# Designing a minibinder against a putative bacterial transcriptional regulator

The target is a putative transcriptional regulator from bacteria, or possibly one domain of it.

Target sequence: MKDGEPCLLNQNNPSRETLDLIADKWAVLVIFALREGERRFAQLHRDIEGITQKMLIQTLRGMERDGLVERKVYPVIPPKVEYRLSPLGLSLKPLLALISDWSKANLKKVHAARQRYDRARKKDAG

Starting binder sequence: MRAATKEEIKEAKKVYNEGELDFEEFLSAMVEYKAKELGLTDKESKEKLRKQIEKEFEEVEKEEQ

A model of the two together, with the target as the first chain:
């Protein structure tokens, strides 16, 4: 813990906002979808399976507000809108890659624990 | 006279309807495009263009209802 900064367990620690950023599933998936360059909205919507159009718009606008995504509007007809990671957004790639690696290595363990928990609850209920 | 064709407005409206642009962003993109096409650089000419495009958008909206 650095001098002068409150602990993360303290509800007033401003670094808790970072937890909200990386806990947003759709924002994380947008970072992955933009990892290799700019994309149009339709490409993102197609690549991120399960996201609704409304949720993708909301996620992109929130990420733009947070400085993670840059939106570029080309004044042509029809207007062309492209999204890319800002330098700040790009800086999150290594962190998110580590989270992805952990998931690949451990997801079977998570599923097994979940199944054991669910079986125990059904046995107690029945 | 028309600043943009009905087809130009209908095509741009698809991007606006998708929610990627709010209305002011839609108008600004259209104005910038048409101003470049027409060689207009001064603020007064661009403002007249903006008002005209806004009218033309409303006409297309009414026809689609």
């Amino acid at each position: 813990m650095k001098d002068g900064e409150p602990c993360l367990l303290n509800q007033n620690n401003p670094s808790r906002e970072t937890l909200d950023l990386i806990a947003d599933k759709w924002a994380v998936l947008v970072i992955f979808a933009l990892r290799e360059g700019e994309r149009r909205f339709a490409q993102l919507h197609r690549d991120i399976e399960g996201i609704t159009q409304k949720m993708l718009i909301q996620t992109l606008r929130g990420m733009e507000r947070d400085g993670l995504v840059e939106r570029k509007v080309y004044p042509v007809i029809p207007p062309k809108v492209e999204y890319r990671l800002s330098p700040l957004g790009l800086s999150l790639k290594p962190l998110l890659a580590l989270i992805s690696d952990w998931s690949k290595a451990n997801l079977k363990k998570v599923h097994a624990a979940r199944q054991r928990y669910d079986r125990a609850r059904k046995k107690d209920a029945g | 006279m028309r600043a943009a064709t009905k087809e130009e407005i209908k095509e741009a409206k698809k991007v606006y309807n998708e929610g990627e642009l709010d209305f002011e962003e839609f108008l600004s993109a259209m104005v910038e495009y048409k101003a470049k096409e027409l060689g207009l650089t001064d603020k007064e000419s661009k403002e007249k263009l903006r008002k005209q495009i806004e009218k033309e958008f409303e006409e297309v909206e009414k026809e689609e209802q």

All structures and binding outcomes here are computed predictions, with no experimental measurements behind them.

## Trial 1

Which is predicted to bind more tightly, the Ala12Val + Glu18Ile + Gly19Ala variant or the parent (the best design so far, here the starting binder)?

The parent, so it stays. Its Ala12, in helix 1, touches target Pro79, while Glu18 and the loop residue Gly19 form backbone hydrogen bonds with target Gln53 and Arg61, respectively. The variant has no reliable placement on the target. Added bulk or a less flexible loop could be responsible.

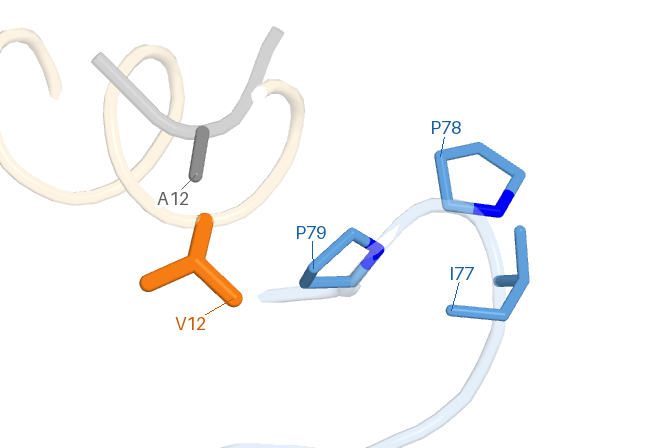
Ala12Val near target Ile77, Pro78 and Pro79, with the old side chain gray, the new one orange and target residues blue. Only one of the repeated predictions is pictured each time, with dashes for its possible hydrogen bonds; the text goes by what most predictions agree on, which may be fewer bonds.

## Trial 2

Is Tyr33Arg predicted to strengthen or weaken binding?

It is predicted to weaken it. Binder Tyr33, in helix 2, lies against Pro75, Val76 and Ile77, a nonpolar stretch of target loop. With arginine, no convincing complex emerges, perhaps because this patch offers nothing to balance a positive charge.

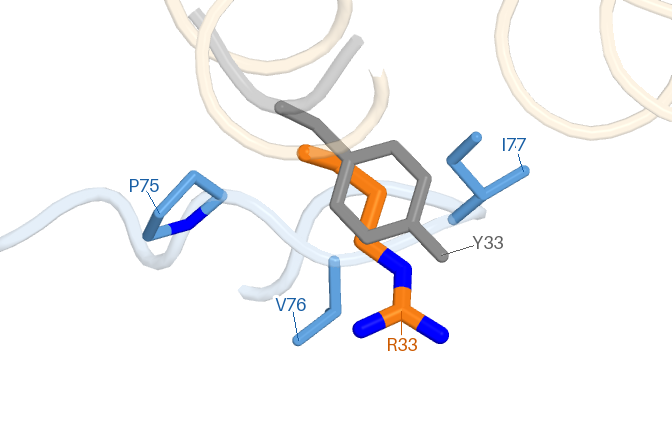
Tyr33Arg beside target Pro75, Val76 and Ile77.

## Trial 3

Is binding impaired by Glu20Met + Glu32Val + Tyr33Val?

No, predicted binding is about the same, and the parent stays. In the binder's loop, Met20 keeps glutamate's contact with target Phe41 and backbone hydrogen bond to Arg71, but loses those with target Val81, Arg61 and Tyr83. Binder Val32 still touches target Pro75, and Val33 meets the same target residues as tyrosine, so an aromatic ring seems unnecessary there.

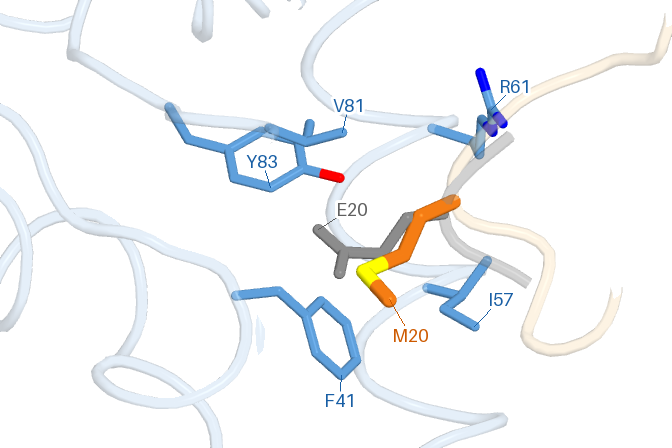
Glu20Met among target Phe41, Arg61, Val81 and Tyr83.

## Trial 4

Is Glu8Asp + Val15Met + Glu20Tyr expected to make a stronger or weaker binder than the parent?

A weaker one. In the parent, Glu8 touches target Ile77, Val15 touches target Pro79, and Glu20 rests against target Phe41 and Val81. The variant cannot be placed with confidence. Its larger side chains at 15 and 20 may crowd the interface, though neither is tested alone.

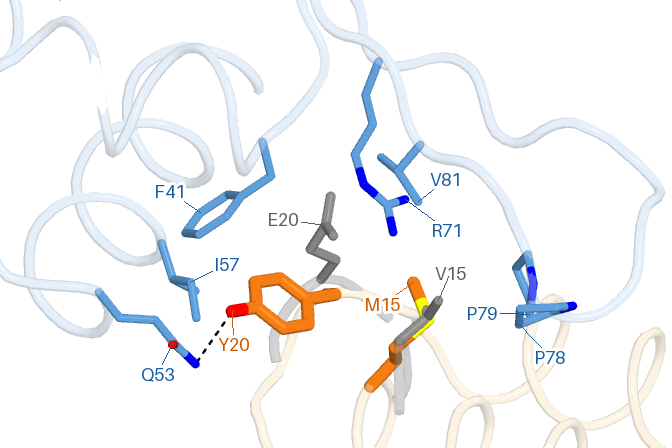
Glu20Tyr and Val15Met with target Phe41, Pro79 and Val81.

## Trial 5

Is Glu25Ala a help, a hindrance or neither for binding?

A predicted hindrance. Glu25, in the binder's second helix, forms a salt bridge with target Arg71. Alanine has neither the reach nor the charge to do so, which probably explains why the variant lacks a dependable binding mode.

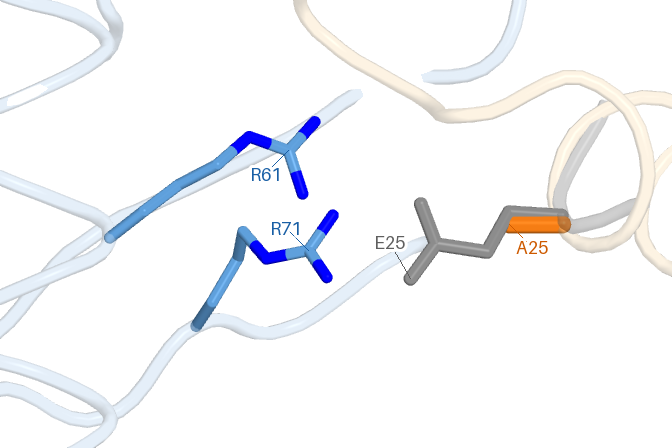
Glu25Ala, laid onto the parent's pose, near target Arg61 and Arg71.

## Trial 6

Where does Glu11Ser + Glu20Tyr + Ala29Arg land relative to the parent?

Below it in predicted binding. The parent's Glu11 touches target Ile77, its Glu20 hydrogen-bonds to target Tyr83, and its Ala29 sits against target Pro79. The new contacts are uncertain. Arginine may overfill the space alanine occupies, and tyrosine at 20 again accompanies a loss.

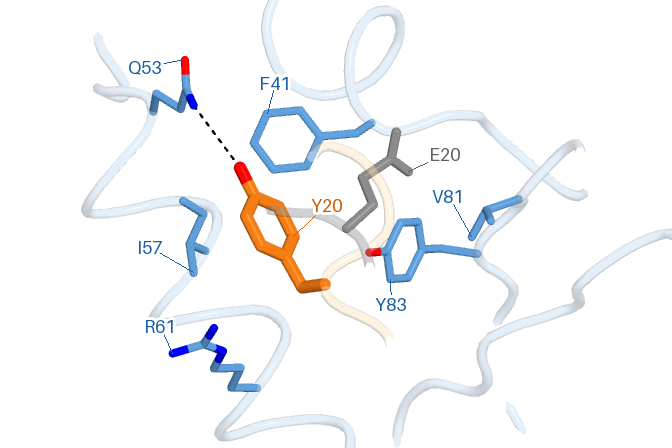
Glu20Tyr among target Phe41, Ile57, Val81 and Tyr83.

## Trial 7

Between Gly19Lys + Tyr33Leu and the parent, which is modelled as the tighter binder?

The parent. Its Gly19 makes a backbone hydrogen bond to target Arg61, whereas the variant yields no trustworthy complex. Leucine should suit the nonpolar target loop that binder Tyr33 covers, so suspicion leans toward losing glycine, which permits backbone shapes that other residues resist.

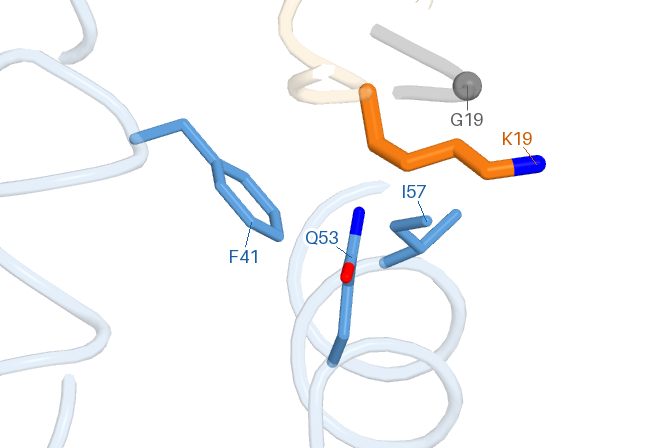
Gly19Lys near target Phe41, Gln53 and Ile57.

## Trial 8

Does Glu25Gly strengthen or weaken predicted binding?

It weakens it. The binder loses the carboxylate that pairs with target Arg71, and its position becomes uncertain. Glycine may also loosen helix 2, but helix-friendly alanine fares poorly too, making the lost salt bridge the simpler explanation.

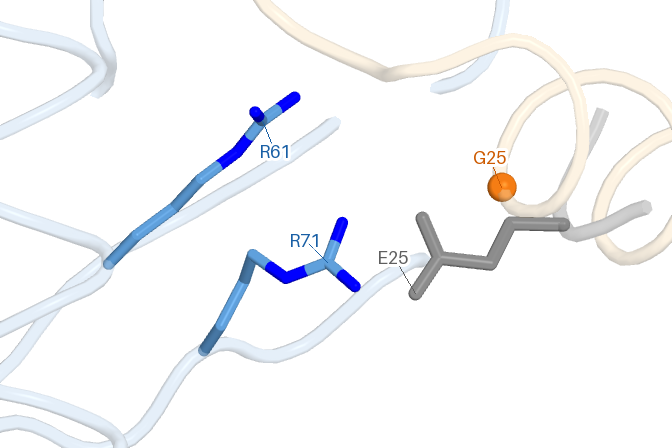
Glu25Gly beside target Arg61 and Arg71.

## Trial 9

Does Glu8Asp + Glu20Gln + Glu32Ile impair binding?

No, computed binding is roughly preserved, and the parent is retained. Binder Asp8 still meets target Ile77, and binder Ile32 still meets target Pro75. Of glutamate's contacts, binder Gln20 keeps only target Phe41. As with methionine, this suggests that the charge at 20 and its hydrogen bond to target Tyr83 are dispensable.

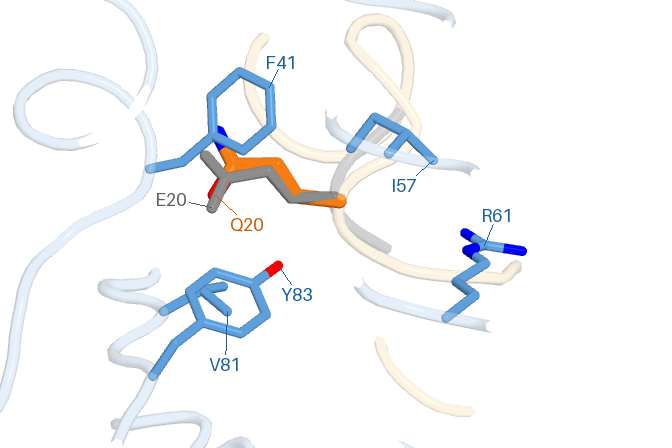
Glu20Gln with target Phe41, Arg61, Val81 and Tyr83.

## Trial 10

Is the Glu8Tyr + Ala12Arg + Glu18Asp variant a stronger or weaker binder than the parent?

Weaker, by prediction. These helix 1 positions originally meet target Ile77, Pro79 and Gln53, respectively, and the variant finds no clear fit. Tyrosine and arginine may be too large to lie against the target loop, but the individual effects cannot be separated.

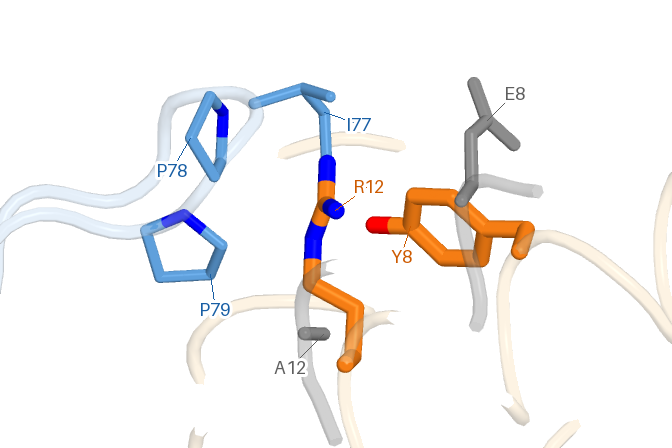
Ala12Arg and Glu8Tyr beside target Ile77, Pro78 and Pro79.

## Trial 11

What is the verdict on Val15Tyr + Glu25Phe: help, hindrance or neither?

A hindrance to predicted binding. Aromatic rings replace the compact valine against target Pro79 and the glutamate paired with target Arg71, leaving no reliable complex. Losing the salt bridge could be enough, so little can be concluded about binder Tyr15.

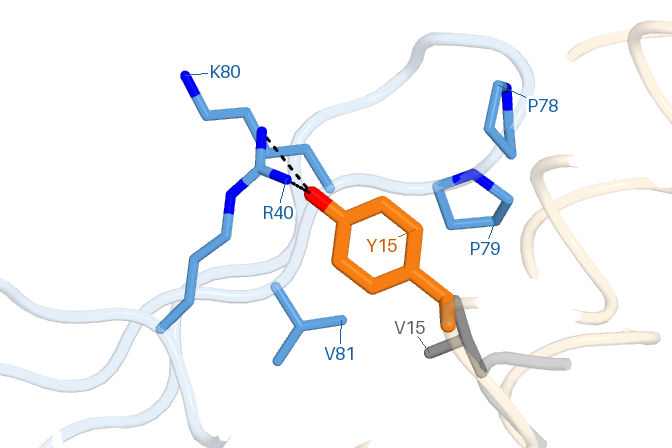
Val15Tyr near target Arg40, Pro79, Lys80 and Val81.

## Trial 12

Where does Ala12Gln + Glu18Lys stand against the parent?

Below it in computed binding. The parent's Ala12 touches target Pro79 and its Glu18 bonds to target Gln53, but the variant's contacts are unresolved. A backbone bond need not depend on the side chain, so crowding at 12 is plausible, although the charge reversal at 18 may also matter.

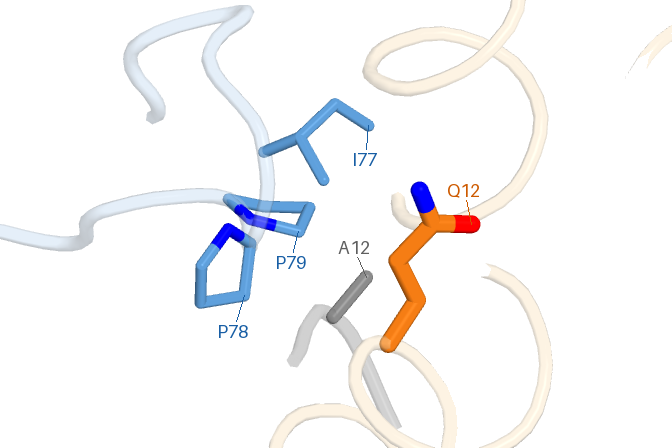
Ala12Gln with target Ile77, Pro78 and Pro79.

## Trial 13

Which is expected to hold the target more tightly, Glu25Trp or the parent?

The parent. Tryptophan can stack against arginine, yet putting it in place of the salt bridge to target Arg71 gives no convincing arrangement. Small and large neutral replacements both lose, suggesting that binder position 25 needs its negative charge.

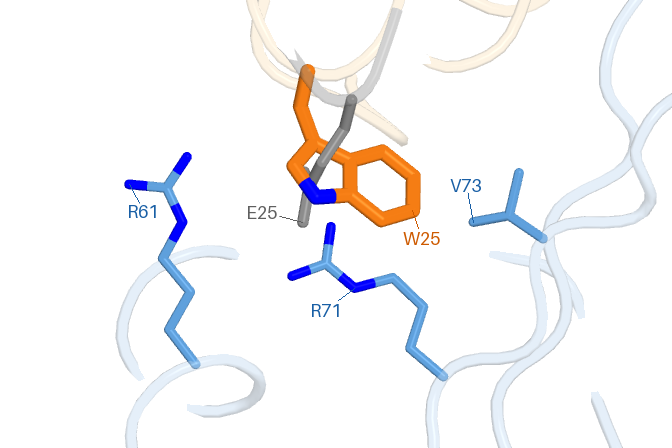
Glu25Trp near target Arg61, Arg71 and Val73.

## Trial 14

Is Tyr33Pro predicted to strengthen or weaken binding?

It is predicted to strengthen it greatly, and this variant becomes the parent. Proline keeps tyrosine's contacts with target Pro75, Val76 and Ile77. Binder Met30 now reaches target Pro79, binder Lys34 reaches target Ile77, and binder Ala12 shifts from target Pro79 to Pro78. Proline usually disrupts helices, but here a compact side chain may let helix 2 settle closer to the target loop.

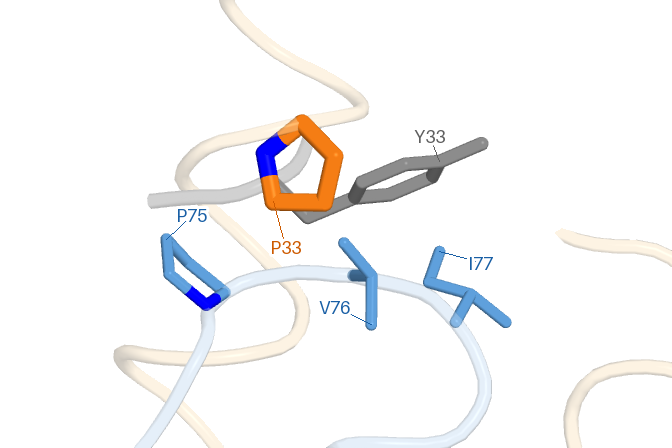
Tyr33Pro beside target Pro75, Val76 and Ile77.

## Trial 15

Is binding impaired by Leu21Tyr + Ala29Gly?

Yes, severely, according to the prediction. The parent's Leu21 nestles among target Val73, Pro79 and Val81, and its Ala29 also touches that proline. The variant has no credible placement. Tyrosine may fit this nonpolar surface poorly, while glycine removes a contacting methyl group and may destabilize the helix.

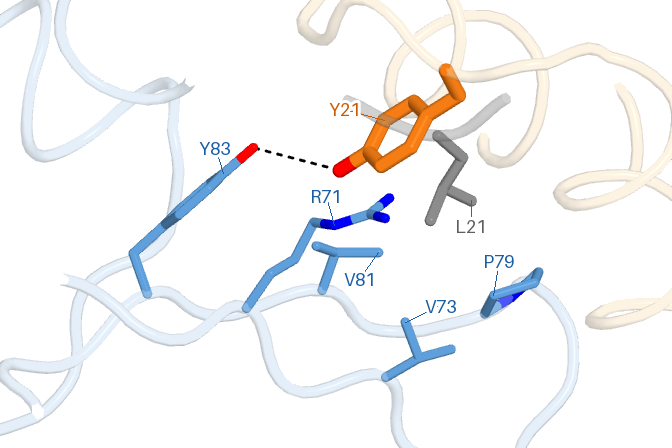
Leu21Tyr among target Val73, Pro79 and Val81.

## Trial 16

Does Ala12Ser + Glu20Ile give a stronger or weaker predicted binder than the parent?

A stronger one, and both mutations are carried forward. Binder Ser12 keeps target Pro78 and adds Pro79. Binder Ile20 loses the hydrogen bond to target Tyr83, retains target Phe41, Val81 and Arg71, and gains a backbone hydrogen bond to target Arg61. That arginine also pairs with binder Glu25 and releases binder Gly19, while binder Leu21 loses target Val73 and Pro79. A branched nonpolar residue plausibly suits the surface facing position 20, though either mutation could drive the gain.

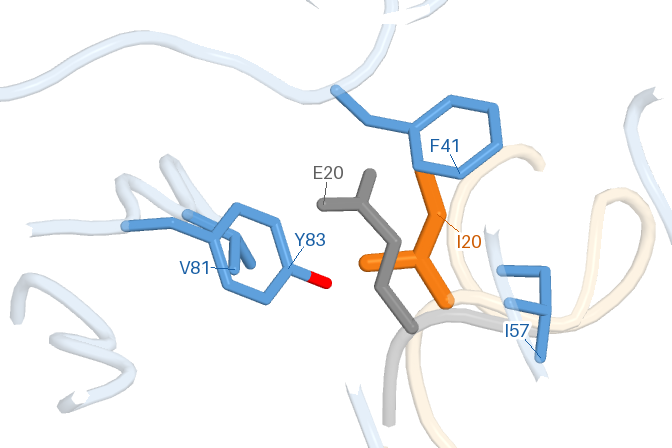
Glu20Ile with target Phe41, Ile57, Val81 and Tyr83.

## Trial 17

Is Ile9Met + Ile20Val + Pro33Ala a help, a hindrance or neither?

A help to predicted binding, and all three enter the parent. Binder position 9 has no consistent target contact before or after. Binder Val20 adds target Tyr83 to its contacts with Phe41 and Val81, keeping the backbone bond to target Arg71 while the one to Arg61 returns to binder Gly19. Binder Ala33 preserves proline's contacts and may suit the helix better.

Elsewhere, binder Asn17 bonds to target Gln53 and binder Glu18 meets target Phe41. Binder Ser12 and Val15 draw away from target Pro79, and binder Glu25 loses target Arg61. No single mutation can take the credit.

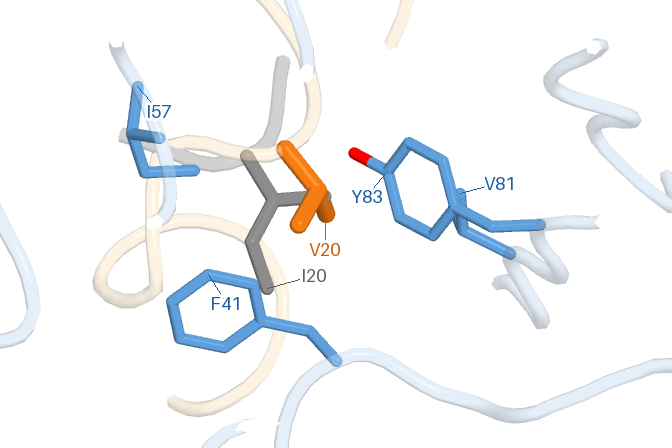
Ile20Val among target Phe41, Ile57, Val81 and Tyr83.

## Trial 18

Where does Ser12Ile + Gly19Val + Ala33Ile land relative to the parent?

Far below it in predicted binding. Three small binder residues, meeting target Pro78, Arg61 and the Pro75 to Ile77 stretch, respectively, become branched ones, and no dependable complex results. Crowding or loop strain seems likely, although the cause cannot be pinned to one site.

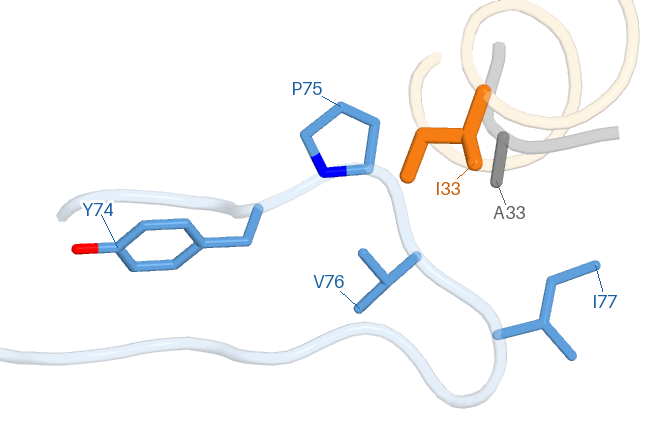
Ala33Ile, laid onto the parent's pose, near target Tyr74, Pro75, Val76 and Ile77.

## Trial 19

Which is predicted to bind more tightly, Val15Ile + Leu21Gly or the parent?

The parent, by a wide margin. Its Val15 only grazes target Pro79, whereas its Leu21 rests on target Val73 and Val81. The variant cannot be positioned reliably. Removing leucine's nonpolar side chain is the likelier cause, though it is not tested alone.

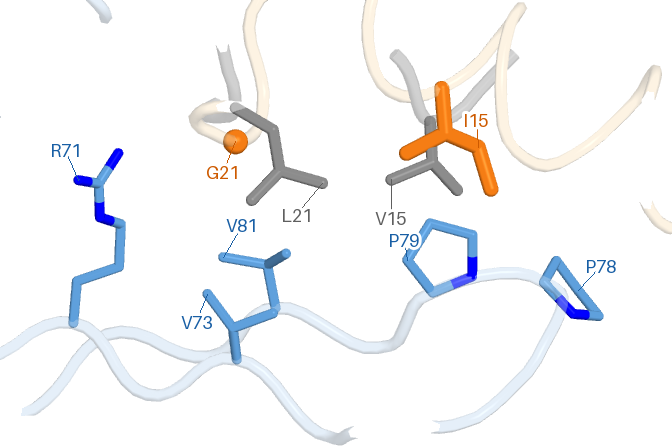
Leu21Gly and Val15Ile with target Val73, Pro79 and Val81.

## What the target favors

The best design comes from trial 17 and is predicted to bind far better than the start. It carries Ile9Met + Ala12Ser + Glu20Val + Tyr33Ala.

Final binder sequence: MRAATKEEMKESKKVYNEGVLDFEEFLSAMVEAKAKELGLTDKESKEKLRKQIEKEFEEVEKEEQ

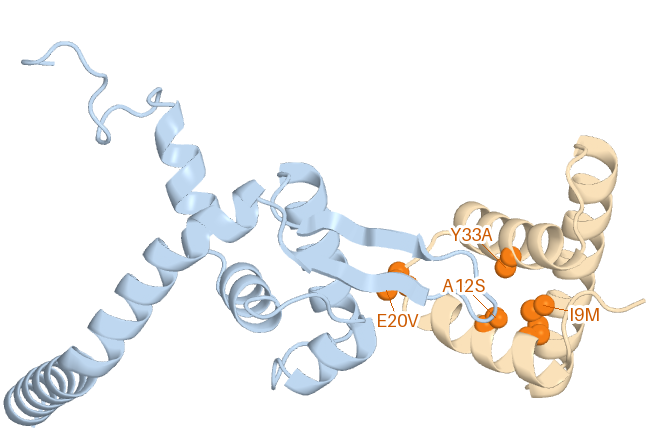
The final complex, with the target pale blue, the binder pale orange and side chains that differ from the start as orange spheres.

The predictions favor compact side chains against the target loop from Pro75 to Pro79. Binder position 33 does best with proline or alanine and poorly with arginine. Alanine or serine at 12 and alanine at 29 also look preferable, although that evidence comes from combined mutations.

In the binder's own loop, combined mutations point to glycine at 19 beside target Arg61, valine or isoleucine at 20 against target Phe41 and Val81, and leucine at 21 against target Val73 and Val81. Single mutations give firmer support to glutamate at 25, opposite target Arg71. The predictions argue against removing that charge and, more tentatively, against bulk at 12, tyrosine at 20, or replacing binder Gly19 or Leu21.